User: The target is a bacterial anti-sigma factor antagonist, and the starting design is an 86-residue minibinder.

Target sequence: MAQLTIQQRQSGDVTILDLAGKIAIGEGAVVLRQAVHQALEDGKKKLVLHLANVSSVDSSGIGELVSAYTRMSNHGGALKLLALPSKVQDVLMITRLLTVFETFDSEQEALASFQ

Starting design: SKLDKLEYQAKLIVDVYLDIIRAPITDGIFDIFNELHKKFKGSGLDKELDKLKNKIIDIVNKIFKKLIKIFLKIVEKIFKILYKLQ

Predicted starting complex, target first:
């Protein structure tokens, strides 16, 4: 089936993307790219990626996360990470990209950060 | 061993940072072809535009796979020397 699935939710003016599966070269990175593109076309400026159910990420997946962050920033918005699995956190730490992102353990904290 | 961990980390850094460079290139190509689909809407060219897009994306991916291989070989050479000094 699909490598990555994304469910979109709205909480006020914050858009939450619930990711499940793999953010990896091929379908996973494309699905993430398309979801971020759609959010930007819809005029969404505040984006949270909920990563609790992401089982793996490869280098292409990390590249797409950075690209998504940059695209949101370039359009005057912000992209934040929620419930970062330790495996994804470790990759971001090793590659010195963890400080690029604002990360949160709870949805309430992520939502409050946009206030 | 410590050297094995460091080699893994070095290879991961190469992979990730080259893909950070590649991703905006492929995203830009995707955006260009989205505009072409809009411009030529109703002309029956959607399949041909998709074929061209996929071809260009395949070329970019092949170039970056080659670049990654070159940098990984350099990392492997460096660590081969370090293993001898251990």
């Amino acid at each position: 089936m699909a490598q990555l699935t994304i469910q979109q939710r709205q909480s006020g003016d914050v858009t939450i993307l619930d990711l499940a599966g793999k953010i990896a070269i091929g379908e996973g990175a494309v699905v993430l790219r398309q979801a971020v593109h759609q959010a930007l076309e819809d005029g969404k400026k505040k984006l949270v990626l909920h990563l609790a159910n992401v089982s793996s990420v490869d280098s292409s997946g990390i590249g797409e996360l950075v690209s998504a962050y940059t695209r949101m920033s370039n359009h005057g918005g912000a992209l934040k990470l929620l419930a970062l699995p330790s495996k994804v956190q470790d990759v971001l730490m090793i590659t010195r990209l963890l400080t690029v992102f604002e990360t949160f353990d709870s949805e309430q904290e992520a939502l409050a950060s946009f206030q | 061993s410590k050297l094995d961990k460091l080699e893994y980390q070095a290879k991961l850094i190469v992979d990730v940072y080259l893909d950070i460079i590649r991703a905006p290139i492929t995203d830009g190509i995707f955006d260009i072809f989205n505009e072409l689909h809009k411009k030529f809407k109703g002309s029956g060219l959607d399949k041909e535009l998709d074929k061209l897009k996929n071809k260009i994306i395949d070329i970019v991916n092949k170039i970056f796979k080659k670049l990654i291989k070159i940098f990984l070989k350099i990392v492997e050479k460096i660590f081969k020397i370090l293993y001898k000094l251990q």

How does the design sit on the target?

Model: It lies against the target along its first helix. Binder Q9, L12, I13, V16, Y17 and I20 cover a largely nonpolar patch formed by target I62, V66, V91, I94, T95 and L97. Binder D19 and R22 make hydrogen bonds in the region of target S59 and S60, while binder A23 rests against target G63. Farther along, binder T26, D27 and D31 meet a polar region around target R33, S67 and R71.

All structures and outcomes here are computed, and none is confirmed by experiment.

User: What does N34D do in the first round?

Model: It scores above the starting design and becomes the reference, the best design so far, on which new edits are made. Binder N34 only grazes target H37, whereas D34 forms a salt bridge with target R33. Aspartate is about the size of asparagine, so the gain probably comes from placing a negative charge near that arginine.

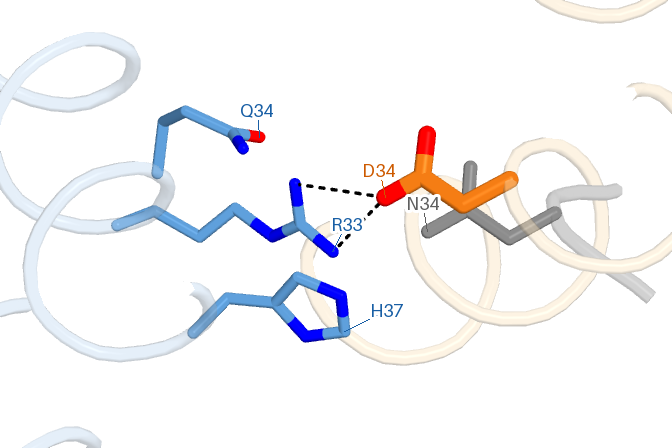
Binder edit N34D is shown near target R33, Q34 and H37, with the old side chain gray, the new one orange and target residues blue. Dashes in these pictures mark polar contacts in a single prediction; some don't hold up in repeat predictions, and the text doesn't count them.

User: How does V16T fare?

Model: It is predicted to be deleterious, so valine stays. Binder V16 nestles against target S59, I62 and T95. Threonine keeps the contacts with I62 and T95, while target S59 meets binder D15 instead. The edit trades a methyl for a hydroxyl with little change in shape, which suggests that this spot prefers a nonpolar group.

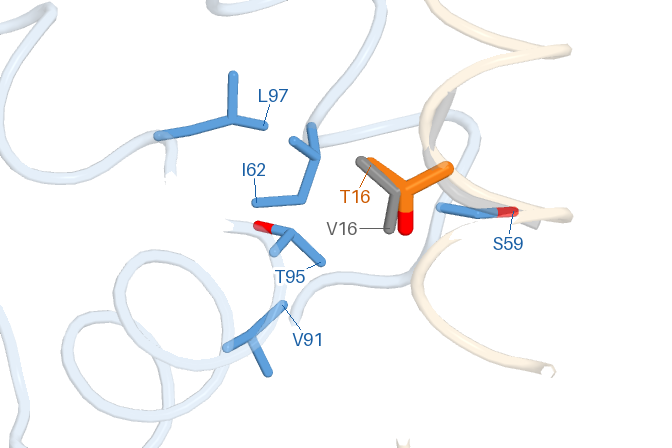
Binder edit V16T is shown among target S59, I62, V91, T95 and L97.

User: What about F30W?

Model: The edit is predicted to be neutral and is not kept. Binder F30 lies against target V30 and R33, and the larger tryptophan also reaches target Q34. That added contact brings no clear benefit on its own.

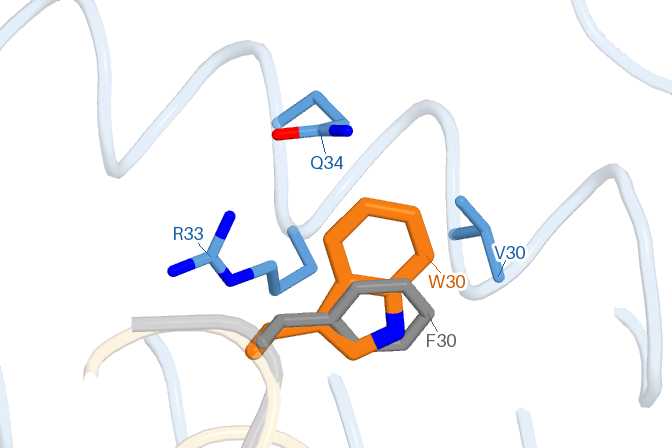
Binder edit F30W is shown beside target V30, R33 and Q34.

User: What happens with Y17Q, R22Y and D34K together?

Model: They score far below the reference and are dropped. In the reference, binder Y17 touches target T95 and L97 and hydrogen-bonds to the T95 backbone, binder R22 hydrogen-bonds to target S60, and binder D34 pairs with target R33. The variant cannot be placed reliably, so its contacts are unknown. Losing the ring at position 17, losing the arginine or reversing the charge at position 34 could each contribute.

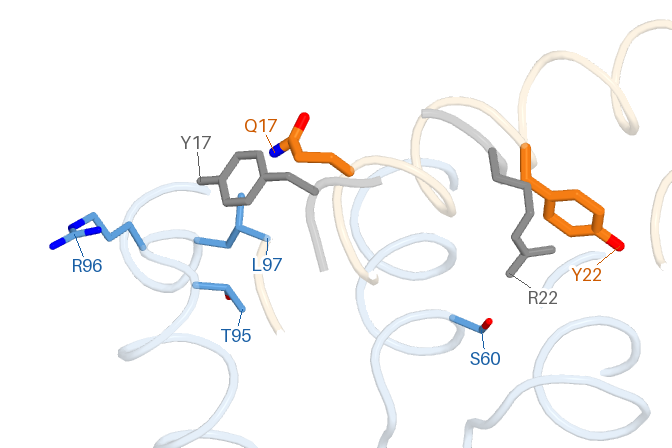
Binder edits Y17Q and R22Y are shown with target S60, T95, R96 and L97.

User: And Q9K, D15E and I81K?

Model: This set comes out about level in the prediction, leaving the reference unchanged. Binder K9 leans on target I94 as glutamine does, and binder E15, like aspartate, only brushes target S59. Binder position 81, on the second helix, has no lasting target contact with either side chain.

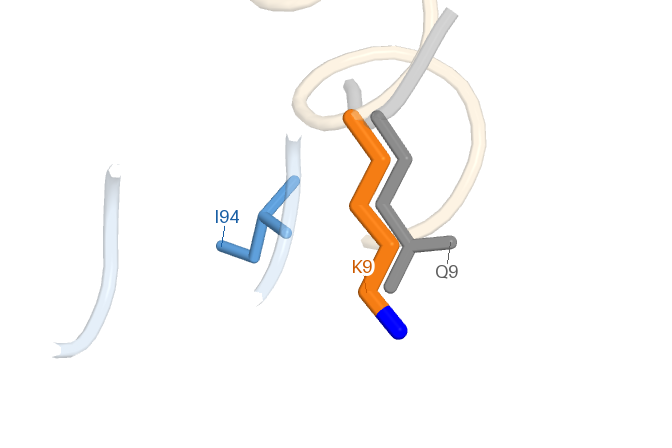
Binder edit Q9K is shown next to target I94.

User: How do V16L, I20Y and F30V do?

Model: They underperform badly in silico and are discarded. Binder V16 normally fits against target S59, I62 and T95, binder I20 against target V66 and L97, and binder F30 against target V30 and R33. No dependable arrangement emerges for the variant. Larger side chains at positions 16 and 20, a helical turn apart, may crowd the nonpolar patch, but their effect cannot be separated from that of F30V.

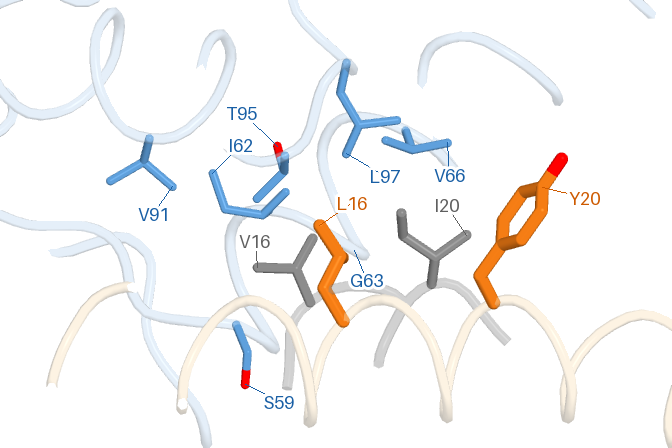
Binder edits V16L and I20Y are shown with target residues including I62, V66, T95 and L97.

User: What comes of D15N, D19N and D34N?

Model: Together they score about the same as the reference, which stays. Binder N15 sits more closely against target S59. Binder N19 keeps the hydrogen bond to that serine but loses the one to the target S60 backbone. Binder N34 gives up the salt bridge to target R33 for a glancing contact with target H37. Since this undoes the first round's gain, the other edits may compensate, though neither is tested alone.

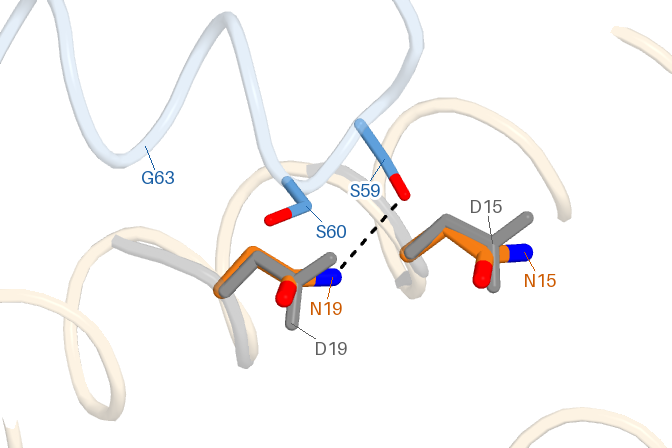
Binder edits D19N and D15N are shown near target S59, S60 and G63.

User: What is the result of D15H, A23E and F30I?

Model: The combination is computed to be strongly unfavorable and is not adopted. Binder E23 still touches target G63 but brings a negative charge close to target E64. Binder I30 keeps target R33 and loses target V30, binder H15 only skims target S59, and binder L12 loses touch with target V91. Glycine lets a neighboring helix approach closely, so a long acidic side chain facing it, beside another acid, is a plausible but unproven cause.

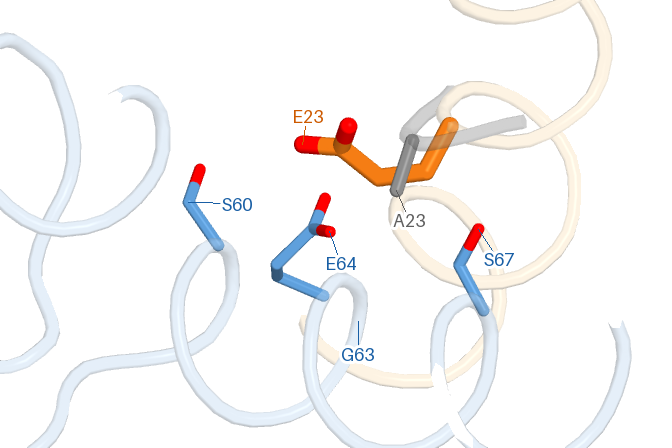
Binder edit A23E is shown with target S60, G63, E64 and S67.

User: How about F30D alone?

Model: It comes out behind in the prediction, so phenylalanine remains. Binder D30 makes a salt bridge with target R33, replacing the ring's contacts with target V30 and R33. A short, charged side chain may cover too little surface to repay the cost of shedding water. Pairing with this arginine is evidently no guarantee of a gain.

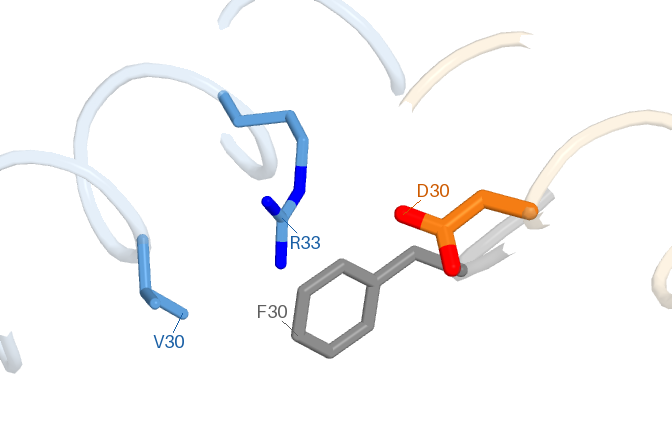
Binder edit F30D is shown beside target V30 and R33.

User: What do D19Q, R22D and F30E do?

Model: They fall far behind in the prediction and are set aside. The edits replace binder D19 and R22, which supply the hydrogen bonds around target S59 and S60, along with the ring lying against target V30 and R33. The variant's placement is too uncertain to assign new contacts. Disrupting the bonds to the serines could matter, but no edit can be singled out.

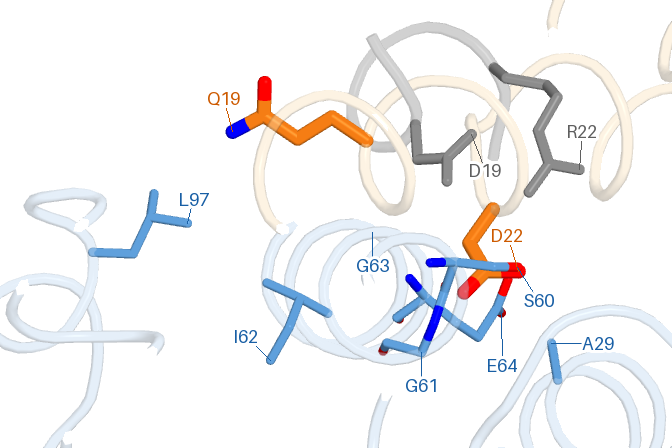
Binder edits D19Q and R22D are shown near target S60, G63 and E64, with the variant laid onto the earlier design's pose.

User: And D15N, V16I and Y17L?

Model: This variant scores far below the reference and is not kept. Binder N15 stays at the fringe of target S59, and binder I16 retains valine's partners. Binder L17, however, loses tyrosine's contacts with target T95 and L97, including the backbone hydrogen bond. Binder L12 also parts from target V91, and binder I13 from target T95. Tyrosine may anchor this stretch of helix, although extra bulk at position 16 could also displace it.

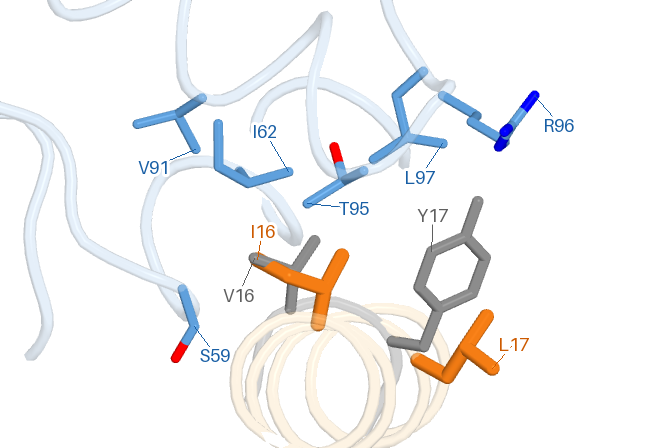
Binder edits V16I and Y17L are shown with target residues including I62, V91, T95 and L97.

User: Where do L12D, D15Y and I20L land?

Model: They are predicted to be highly deleterious, and the reference holds. Before the edits, binder L12 sits among target V91, I94 and T95, binder D15 hardly reaches target S59, and binder I20 meets target V66 and L97. Afterward there is no trustworthy model of the interface. Burying aspartate in leucine's nonpolar site is likely to be costly, though the other edits may share responsibility.

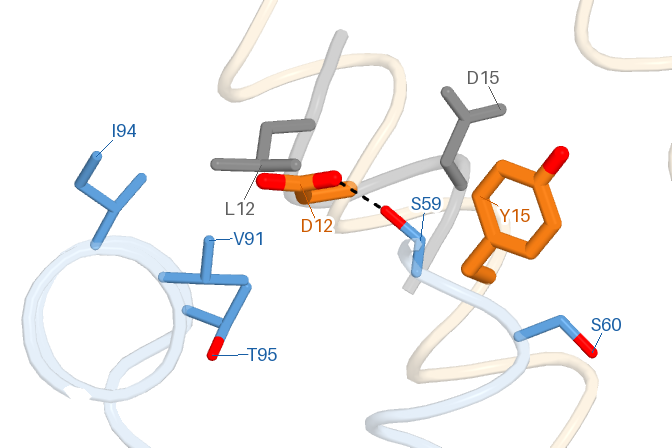
Binder edits L12D and D15Y are shown with target S59, S60, V91, I94 and T95.

User: What does F30Q change?

Model: It performs about as well as the reference in silico and is not carried forward. Binder Q30 lies along target R33 but loses target V30. Neither an aromatic ring nor that valine contact seems essential, so the setback with F30D more likely reflects aspartate's charge or short reach.

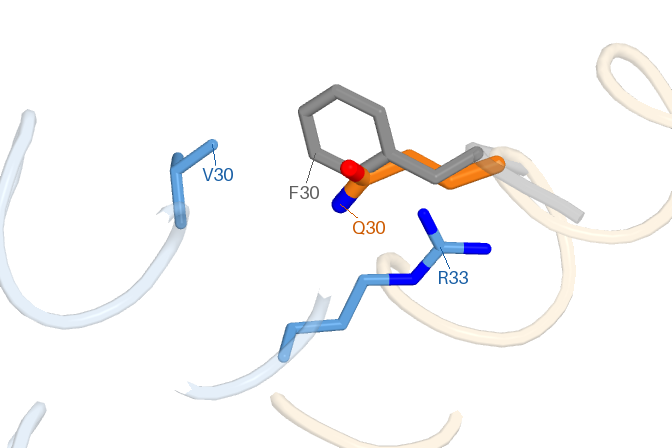
Binder edit F30Q is shown beside target V30 and R33.

User: How does a round with L6K, D15E and F30W turn out?

Model: It outperforms the reference in silico, and all three edits join N34D in the new reference. Binder W30 adds target Q34 to its contacts with target V30 and R33. Binder E15 still just brushes target S59, and binder position 6 has no stable target contact before or after. F30W is neutral alone and D15E appears in a neutral set, so the contacts do not explain the gain.

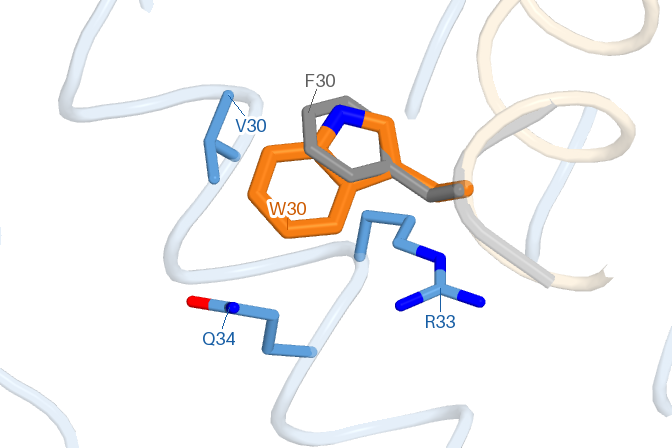
Binder edit F30W is shown with target V30, R33 and Q34.

User: What about E15S, D46G and Y83R?

Model: They are computed to be unfavorable and are dropped. Binder S15 grazes target S59 just as glutamate does, while binder positions 46 and 83, on the second helix, make no persistent target contact in either version. Glycine might destabilize that helix, but the interface offers no explanation.

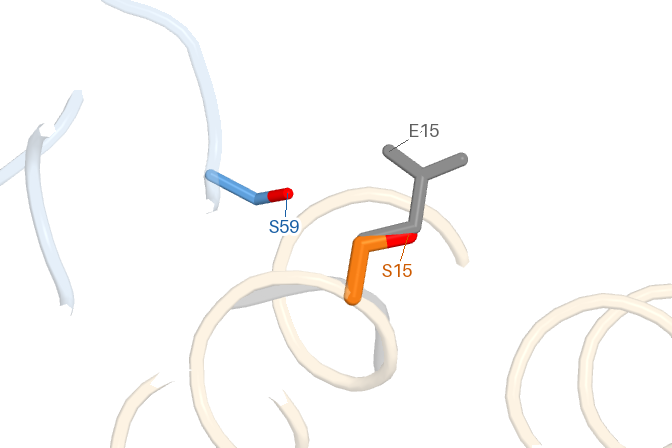
Binder edit E15S is shown near target S59.

User: How do I13A, E15Y and D31Y fare?

Model: They score far below the reference, which is retained. There, binder I13 touches target T95, binder E15 skims target S59, and binder D31 forms salt bridges with target R33 and R71. The prediction leaves the variant's position unresolved. Shrinking a nonpolar contact and removing the arginines' acidic partner could both hurt, as could the bulk at position 15.

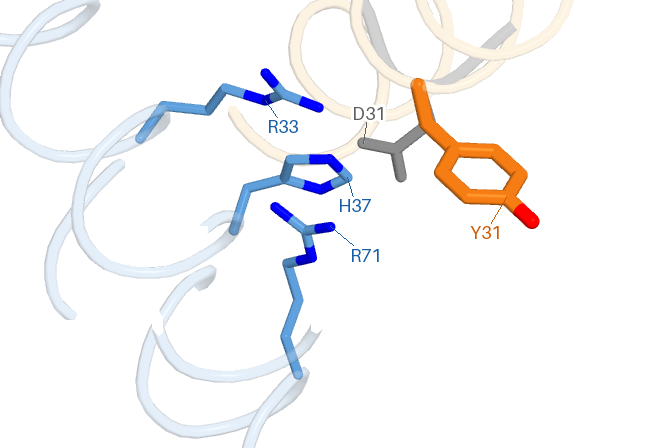
Binder edit D31Y is shown near target R33, H37 and R71, with the variant laid onto the earlier design's pose.

User: What happens with Q9E, P24G and G28M?

Model: The set is predicted to be beneficial and becomes the reference. Binder E9 keeps the contact with target I94. Binder G24 loses proline's faint contact with target S67, and position 28 has no consistent target contact as either glycine or methionine.

The larger changes involve their neighbors. Target R33 gains a hydrogen bond to the binder A23 backbone, close contact with binder T26 and a salt bridge with binder D27. D27 no longer presses along that arginine or sits near the like charge of target E64, and binder W30 loses target V30. Removing a proline may let the helix settle differently, and methionine favors a helix more than glycine does, but no edit is isolated.

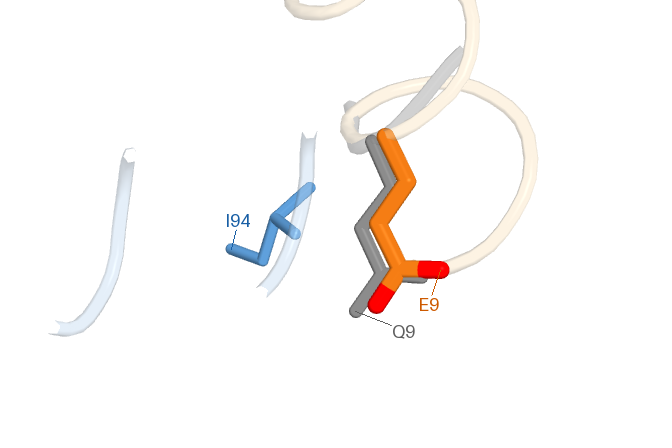
Binder edit Q9E is shown next to target I94.

User: Which design is best overall?

Model: The one carrying L6K, Q9E, D15E, P24G, G28M, F30W and N34D. It scores far above the start, and its interface is predicted with confidence.

Final design: SKLDKKEYEAKLIVEVYLDIIRAGITDMIWDIFDELHKKFKGSGLDKELDKLKNKIIDIVNKIFKKLIKIFLKIVEKIFKILYKLQ

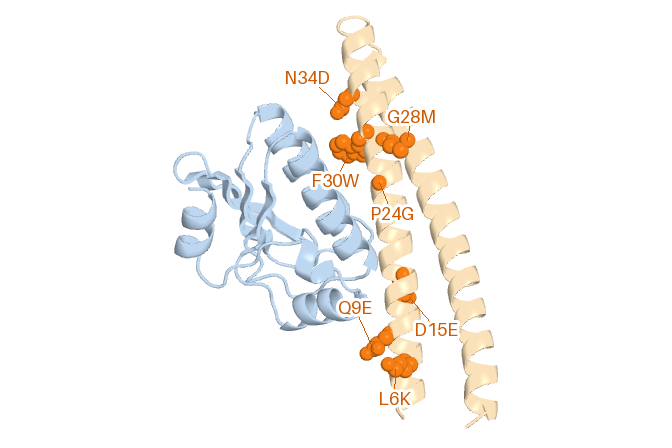
The whole final complex is shown with the target pale blue, the binder pale orange and side chains that differ from the start as orange spheres.

User: What does this target want from a binder?

Model: The predictions favor a helix that presents nonpolar L12, I13, V16 and I20 to the patch around target I62, V66 and T95, with binder Y17 adding a ring and a hydrogen bond to the target backbone. Binder D19 and R22 supply polar partners for target S59 and S60, and a small binder A23 suits target G63.

Farther along, the favored design offers acidic D27 to target R33, lays W30 against target R33, Q34 and H37, and has no proline at position 24. Binder position 30 also tolerates phenylalanine or glutamine. Binder D34 is favorable when introduced, but ends up hydrogen-bonded to target H37 and near the like charge of target E41, so its salt bridge is not a fixed feature.

The predictions disfavor threonine at binder position 16 and aspartate at 30. With less certainty, because the edits come in groups, they also argue against acids at binder positions 12 and 23, extra bulk at 16 and 20, and replacing binder Y17, R22 or D31.